# Design review: a nanobody against an Hpt domain-containing protein

The target was an Hpt domain-containing protein from Micrococcaceae, and the binder was a 125-residue nanobody.

Target sequence: MWGGTKAAPARDVQTLPLVDPAVLQDLEDQLGRSDLATNFAKDYVGLWEQREHRLAVSLADADRDAALESVISLKVSSTMVGARRLAGLAQVLESAVRGGDLSGGLVRELISVQGRATIEELRVQYLQHRV

Starting nanobody: QVQLVESGGGLVQAGGSLRLACIASGRTSSTGAMAWFRQAPGKEREFVAAIFHFGDRTYYGESVKGRFTISRDNAKNTVYLQMNRLKPEDTAVYFCAAIVVVIDPNGGNKLIYFWGQGTQVTVSS

Modelled complex:
Amino acid sequence: MWGGTKAAPARDVQTLPLVDPAVLQDLEDQLGRSDLATNFAKDYVGLWEQREHRLAVSLADADRDAALESVISLKVSSTMVGARRLAGLAQVLESAVRGGDLSGGLVRELISVQGRATIEELRVQYLQHRV
Amino acid sequence: QVQLVESGGGLVQAGGSLRLACIASGRTSSTGAMAWFRQAPGKEREFVAAIFHFGDRTYYGESVKGRFTISRDNAKNTVYLQMNRLKPEDTAVYFCAAIVVVIDPNGGNKLIYFWGQGTQVTVSS
Repeated sequence: MWGGTKAAPARDVQTLPLVDPAVLQDLEDQLGRSDLATNFAKDYVGLWEQREHRLAVSLADADRDAALESVISLKVSSTMVGARRLAGLAQVLESAVRGGDLSGGLVRELISVQGRATIEELRVQYLQHRV
Repeated sequence: QVQLVESGGGLVQAGGSLRLACIASGRTSSTGAMAWFRQAPGKEREFVAAIFHFGDRTYYGESVKGRFTISRDNAKNTVYLQMNRLKPEDTAVYFCAAIVVVIDPNGGNKLIYFWGQGTQVTVSS
């Protein structure tokens, strides 16, 4: 399968679910401990504002290396918690940053809006009934 | 695509220390987390420690908290487990694990789990 850096357009990413609950369930099953998956999800939710702020600053400063590090971190962590839409948006922004476009544009706004929706869905759908 | 090799196990007296290493090879740039598990004879596999690749968030099993430290050296693709104040109850085979993120440009990103073969740690009283 082709696995290069070609990114889907931002509008195609919007059809992805905010959260795919099967991903965290698989993590629970593979690790044999639901508390580890719960702690990953709690940390992801709790770090969201710091991640968003760091990304915004790196783009505003036109710091390509910091922006790339931030967006890759977002892509990987979002994939691990099943945040498929946010992971897709991060992949689109990553491609733009690699191509020298640090404006962010619509994709940066979508990450902000969809990121807040993602952490709320994780909070309500996954974390609400867990210790 | 990822291979994990553990080293640093051995025999140590109670109260002593050991440092385990897990060297990851292959396509490691998409590693999201690495972890240590252990299994003693006749017991189920027990979580020991985990570290996120980005952000260096660490997690510990309750029985090892305060005694063990997980750390990472990205330049060497290596994760370490520093084990201090070892007890006979820590005797086990210690396994390294990795969670690798496979990126799909069409939105079907996946997690793949890899396990090492294990290294024996024996703590004598």

The site was mostly helical, with hydrophobic target residues such as L31, L36, F40 and M80 alongside polar and charged ones such as N39, D43, K75 and Q91. All structures and binding outcomes here came from computation, not experiment.

Numbering is sequential along each chain rather than by an antibody scheme, and residues belong to the binder unless labelled as the target's. Each mutant was made from, and compared with, the best design so far, called the working design.

## I to T at position 103, Y to G at position 113

This mutant was flagged for lower predicted affinity. I103 had rested against target K75 and Q91, and Y113 against target L27 and Q30. Their smaller replacements only grazed target Q91 and Q30, and N109 lost its hydrogen bonds to target T79 and R84. Reduced packing probably loosened CDR3, though neither edit could be blamed alone.

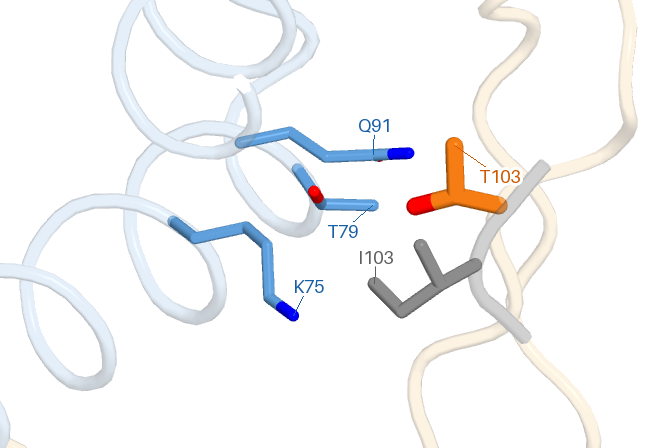
I to T at position 103 near target K75, T79 and Q91, with the old side chain gray, the new one orange and target residues blue. In every panel, a dashed line is a polar contact in that particular model; the discussion ignores those that don't recur across predictions.

## F to W at position 52, Y to V at position 59

With W52 and V59 in CDR2, the binder was predicted to underperform the working design. W52 kept target F40 and hydrogen-bonded to target D43, but gave up target M80. The short V59 retained target N39 while losing tyrosine's contact with target L36 and bond to target D43. Either edit could have caused the decline.

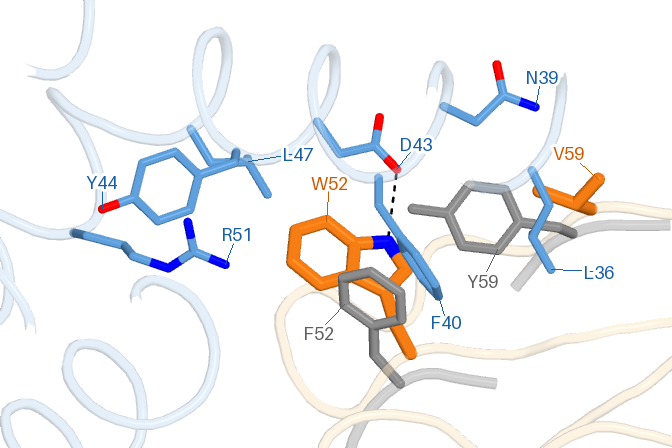
F to W at position 52 and Y to V at position 59, near target L36, N39, F40 and D43.

## Y to N at position 59, N to V at position 109

The mutant carrying N59 and V109 matched the working design in modelled binding. N59 kept target L36 and hydrogen-bonded to target N39 instead of D43. In CDR3, V109 met target T79 and R84 through packing alone, while G107 picked up a backbone hydrogen bond to the latter. Gains may have offset losses, and neither edit was kept.

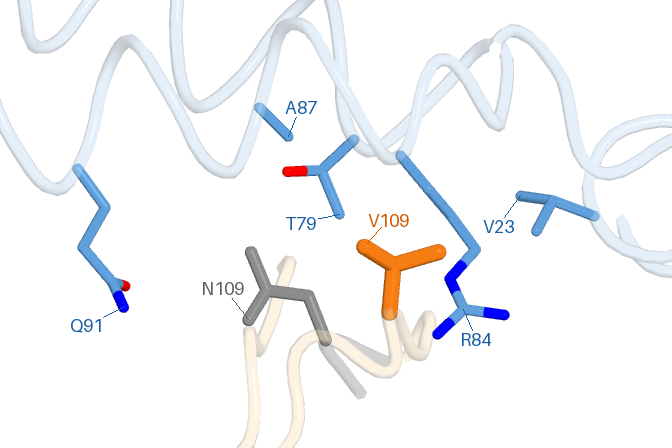
N to V at position 109, near target T79, R84 and Q91.

## G to N at position 108

Owing to this CDR3 edit, the predicted complex strengthened, and N108 was carried forward. Both glycine and asparagine merely brushed target R84. N109 took over from I103 in touching target K75, but lost its hydrogen bonds to target T79 and R84. These contacts did not explain the gain; replacing a flexible glycine may have altered the loop's preferred shape.

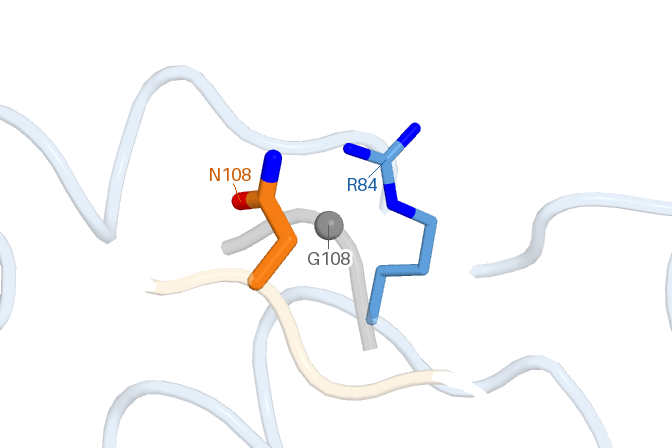
G to N at position 108, near target R84.

## N to H at position 109

For this binder, histidine at 109 hindered predicted binding. N109 had lain against target K75 and T79 and hydrogen-bonded to target Q91. The larger ring kept all of this and added packing with target A87 and Q91, so the contacts offered no clear reason for the decline.

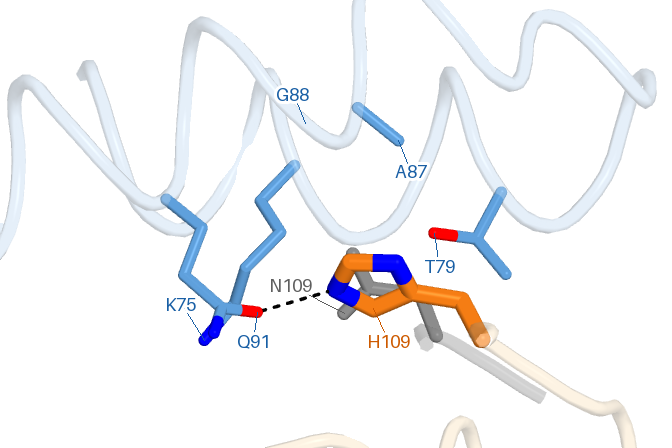
N to H at position 109, near target K75, T79, A87 and Q91.

## H to D at position 53, V to R at position 100

Introducing D53 and R100 sharply lowered predicted binding. Neither position, in CDR2 and CDR3 respectively, held a steady target contact before or after. The new charges may have disturbed the loops indirectly, but their separate effects were unknown.

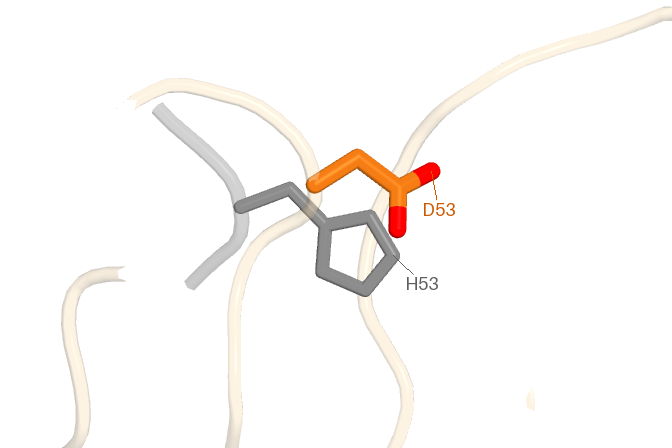
H to D at position 53, with no target residue close enough to draw.

## F to I at position 52

The affinity prediction for this mutant went down. F52 had spanned target F40 and M80, whereas isoleucine reached only the former. Tryptophan had also lost target M80, suggesting that phenylalanine fitted this hydrophobic patch better than either a branched chain or a larger ring.

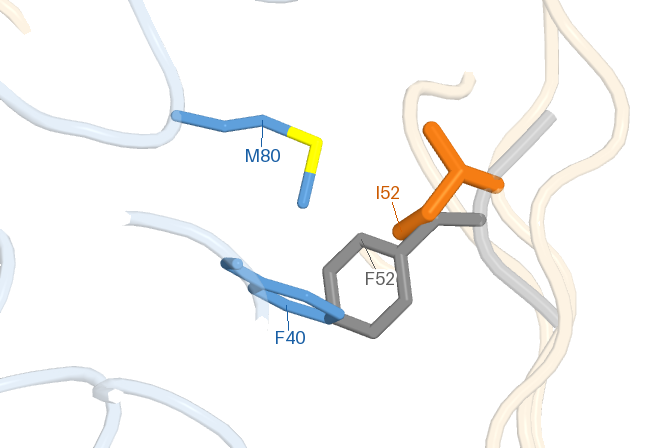
F to I at position 52, near target F40 and M80.

## S to L at position 29

With leucine at 29, the binder was predicted to match the working design, and the edit was not kept. This CDR1 serine had skimmed target I72, while leucine found no stable partner. Its added hydrophobic surface apparently went unused.

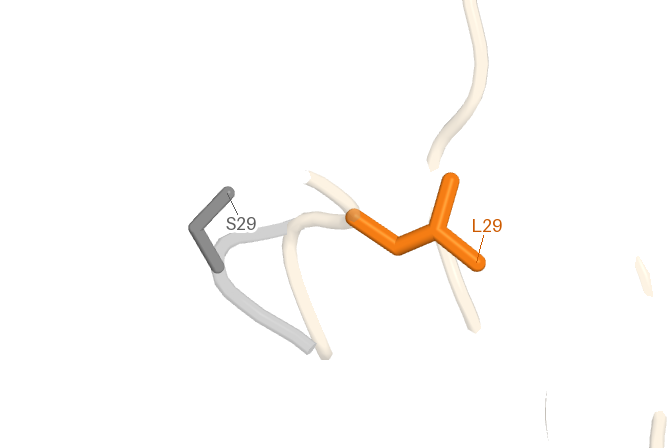
S to L at position 29, with the old binder laid onto the new pose and no target residue close enough to draw.

## R to D at position 57, Y to L at position 59

The binder carrying D57 and L59 fell far below the working design in computed binding. R57 had formed a salt bridge with target D43, and aspartate put a like charge there instead. L59 still touched target L36 and N39 but could not supply tyrosine's hydrogen bond to target D43. Charge repulsion was a plausible cause, although no mutant isolated it.

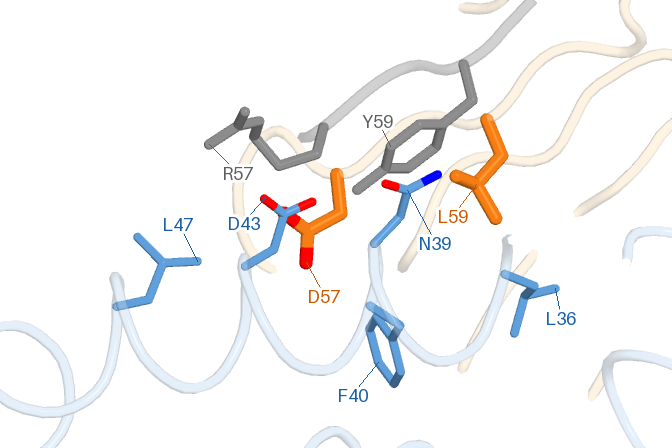
R to D at position 57 and Y to L at position 59, near target L36, N39 and D43.

## S to D at position 29

Owing to aspartate at 29, the modelled complex weakened. It made only glancing contact with target I72, as serine had, and with target R98. A charge without a firm partner may have been costly, but the contacts did not settle this.

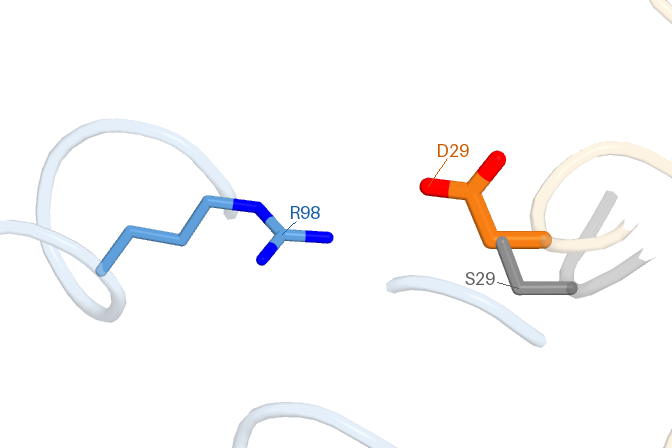
S to D at position 29, near target R98.

## S to N at position 30, G to N at position 55

The two asparagines greatly helped predicted binding, and both entered the working design. S30 had scarcely reached target V76, whereas N30 hydrogen-bonded to target K75. G55 had lacked a steady contact, whereas N55 lay against target D43 and hydrogen-bonded to it. The neutral amides plausibly anchored CDR1 and CDR2 to these charged residues, though credit belonged to the pair.

Elsewhere, F47 and F52 replaced F37 against target L31, and S29 settled against target I72, suggesting that the binder had shifted.

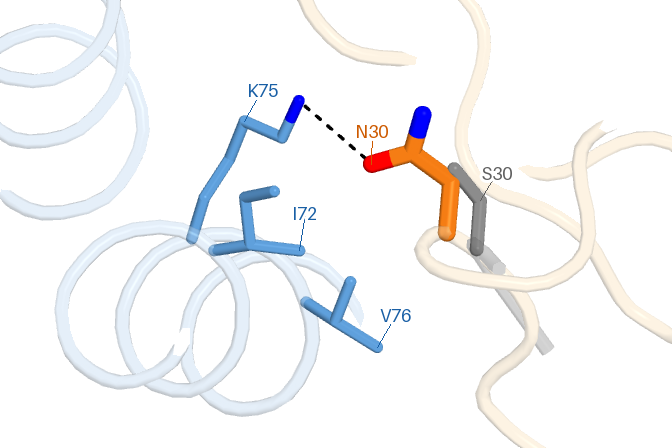
S to N at position 30, near target I72, K75 and V76.

## F to L at position 54, Y to W at position 113

Introducing L54 and W113 raised expected binding, and both were kept. Like F54, leucine contacted target F40, D43 and Y44, but it exchanged target S77 and V81 for L47 and R51. Y113 had simply leaned on target Q30, while tryptophan hydrogen-bonded to it and reached target L31. Leucine's shape, the indole's combination of a donor and a broad nonpolar face, or both may have improved the fit.

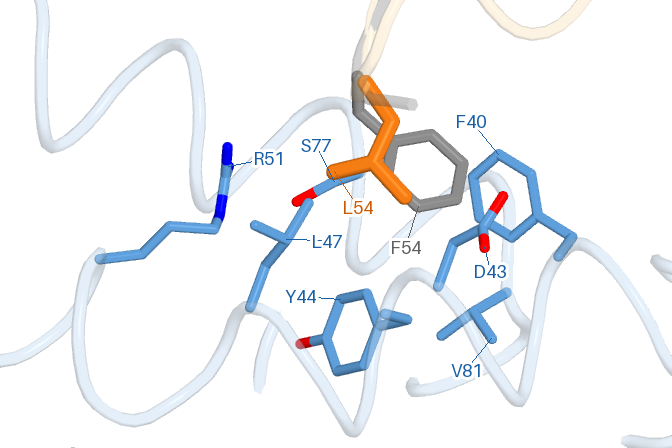
F to L at position 54, near target F40, D43, Y44, L47 and R51.

## S to N at position 29

Predicted affinity for this mutant came out essentially flat, so serine stayed. Both small polar side chains sat against target I72, and the amide added no hydrogen bond to the target.

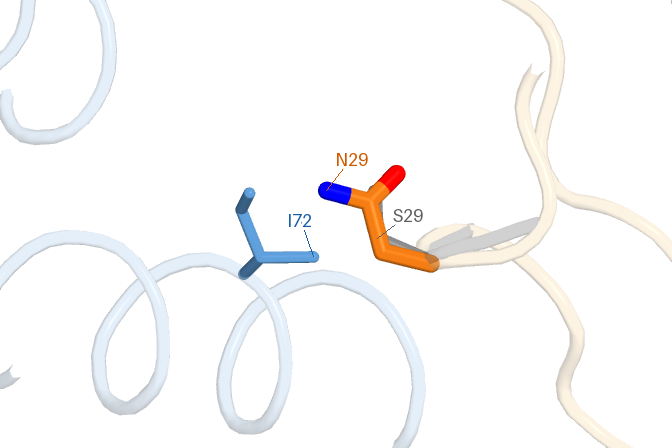
S to N at position 29, near target I72.

## L to Y at position 54

With tyrosine at 54, the binder was predicted to trail the working design. It gained a hydrogen bond to the backbone of target F40 and contact with target S77, but lost target Y44 and R51. S29 also slipped off target I72. The new bond apparently did not repay the lost packing.

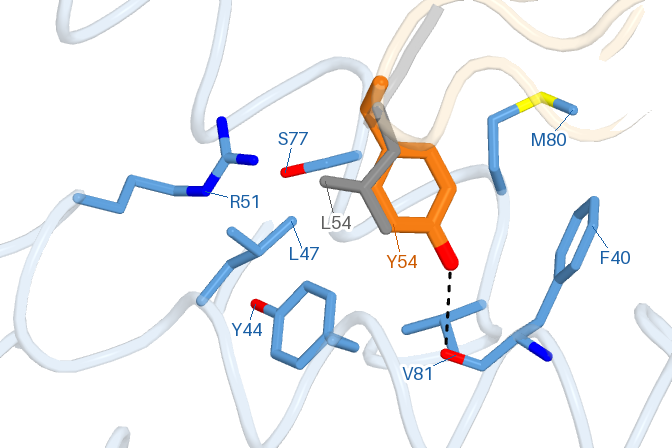
L to Y at position 54, near target F40, Y44, R51 and S77.

## N to S at position 106

The mutant carrying S106 was level with the working design in modelled binding and was not adopted. Neither residue at this CDR3 position engaged the target steadily, consistent with a neutral exchange.

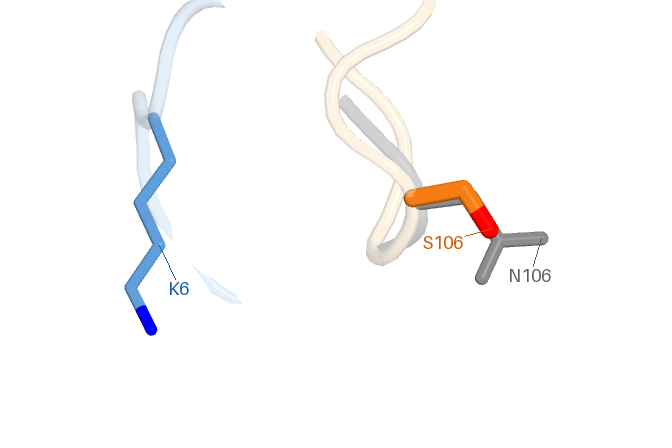
N to S at position 106, near target K6.

## Y to E at position 59

With glutamate at 59, the predicted complex held about as well as before, and tyrosine stayed. E59 lost contact with target R33 but preserved the packing with target L36 and the hydrogen bond Y59 now made to target N39. Those retained contacts may have sufficed.

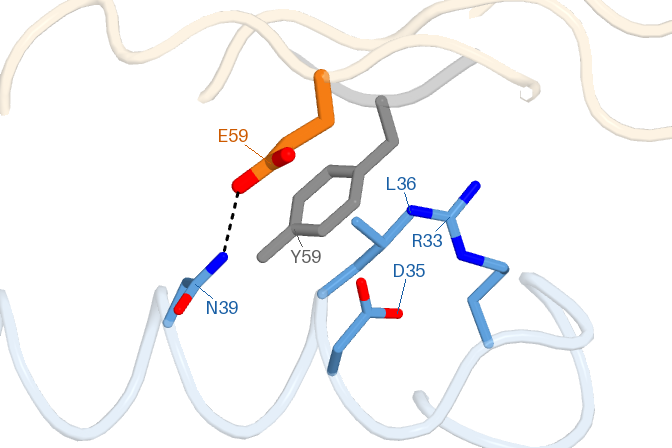
Y to E at position 59, near target R33, L36 and N39.

## The final design and what the predictions favored

The best design combined S to N at position 30, F to L at position 54, G to N at positions 55 and 108, and Y to W at position 113. Its predicted binding was far better than the starting nanobody's, and its interface was modelled with confidence.

Final sequence: QVQLVESGGGLVQAGGSLRLACIASGRTSNTGAMAWFRQAPGKEREFVAAIFHLNDRTYYGESVKGRFTISRDNAKNTVYLQMNRLKPEDTAVYFCAAIVVVIDPNGNNKLIWFWGQGTQVTVSS

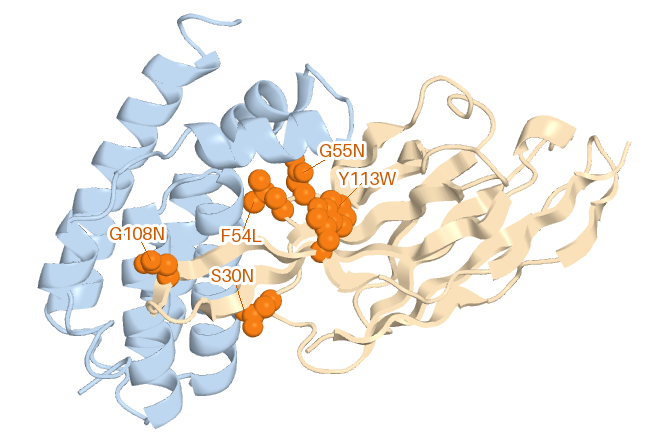
The final complex, with the target pale blue, the binder pale orange and side chains that differ from the start as orange spheres.

The predictions favored well-fitted hydrophobic side chains: phenylalanine at 52 across target F40 and M80, and leucine at 54 against target F40, Y44 and L47. I99 and L111 also covered target M80, though neither was varied. Around this core, they favored a positive R57 and an amide at 55 for target D43, an amide at 30 for target K75, and a large aromatic at 113 for target Q30 and L31, all inferred from paired edits. In CDR3, asparagine was preferred to glycine at 108 and to histidine at 109.

Position 59 tolerated polar replacements that bonded to target N39, and positions 29 and 106 accepted the uncharged ones tried. The predictions disfavored aspartate at 29, tyrosine at 54, shrinking 103 and 113 together and, most strongly, the pairs that put charges at 53 and 100 or an acid at 57 beside target D43.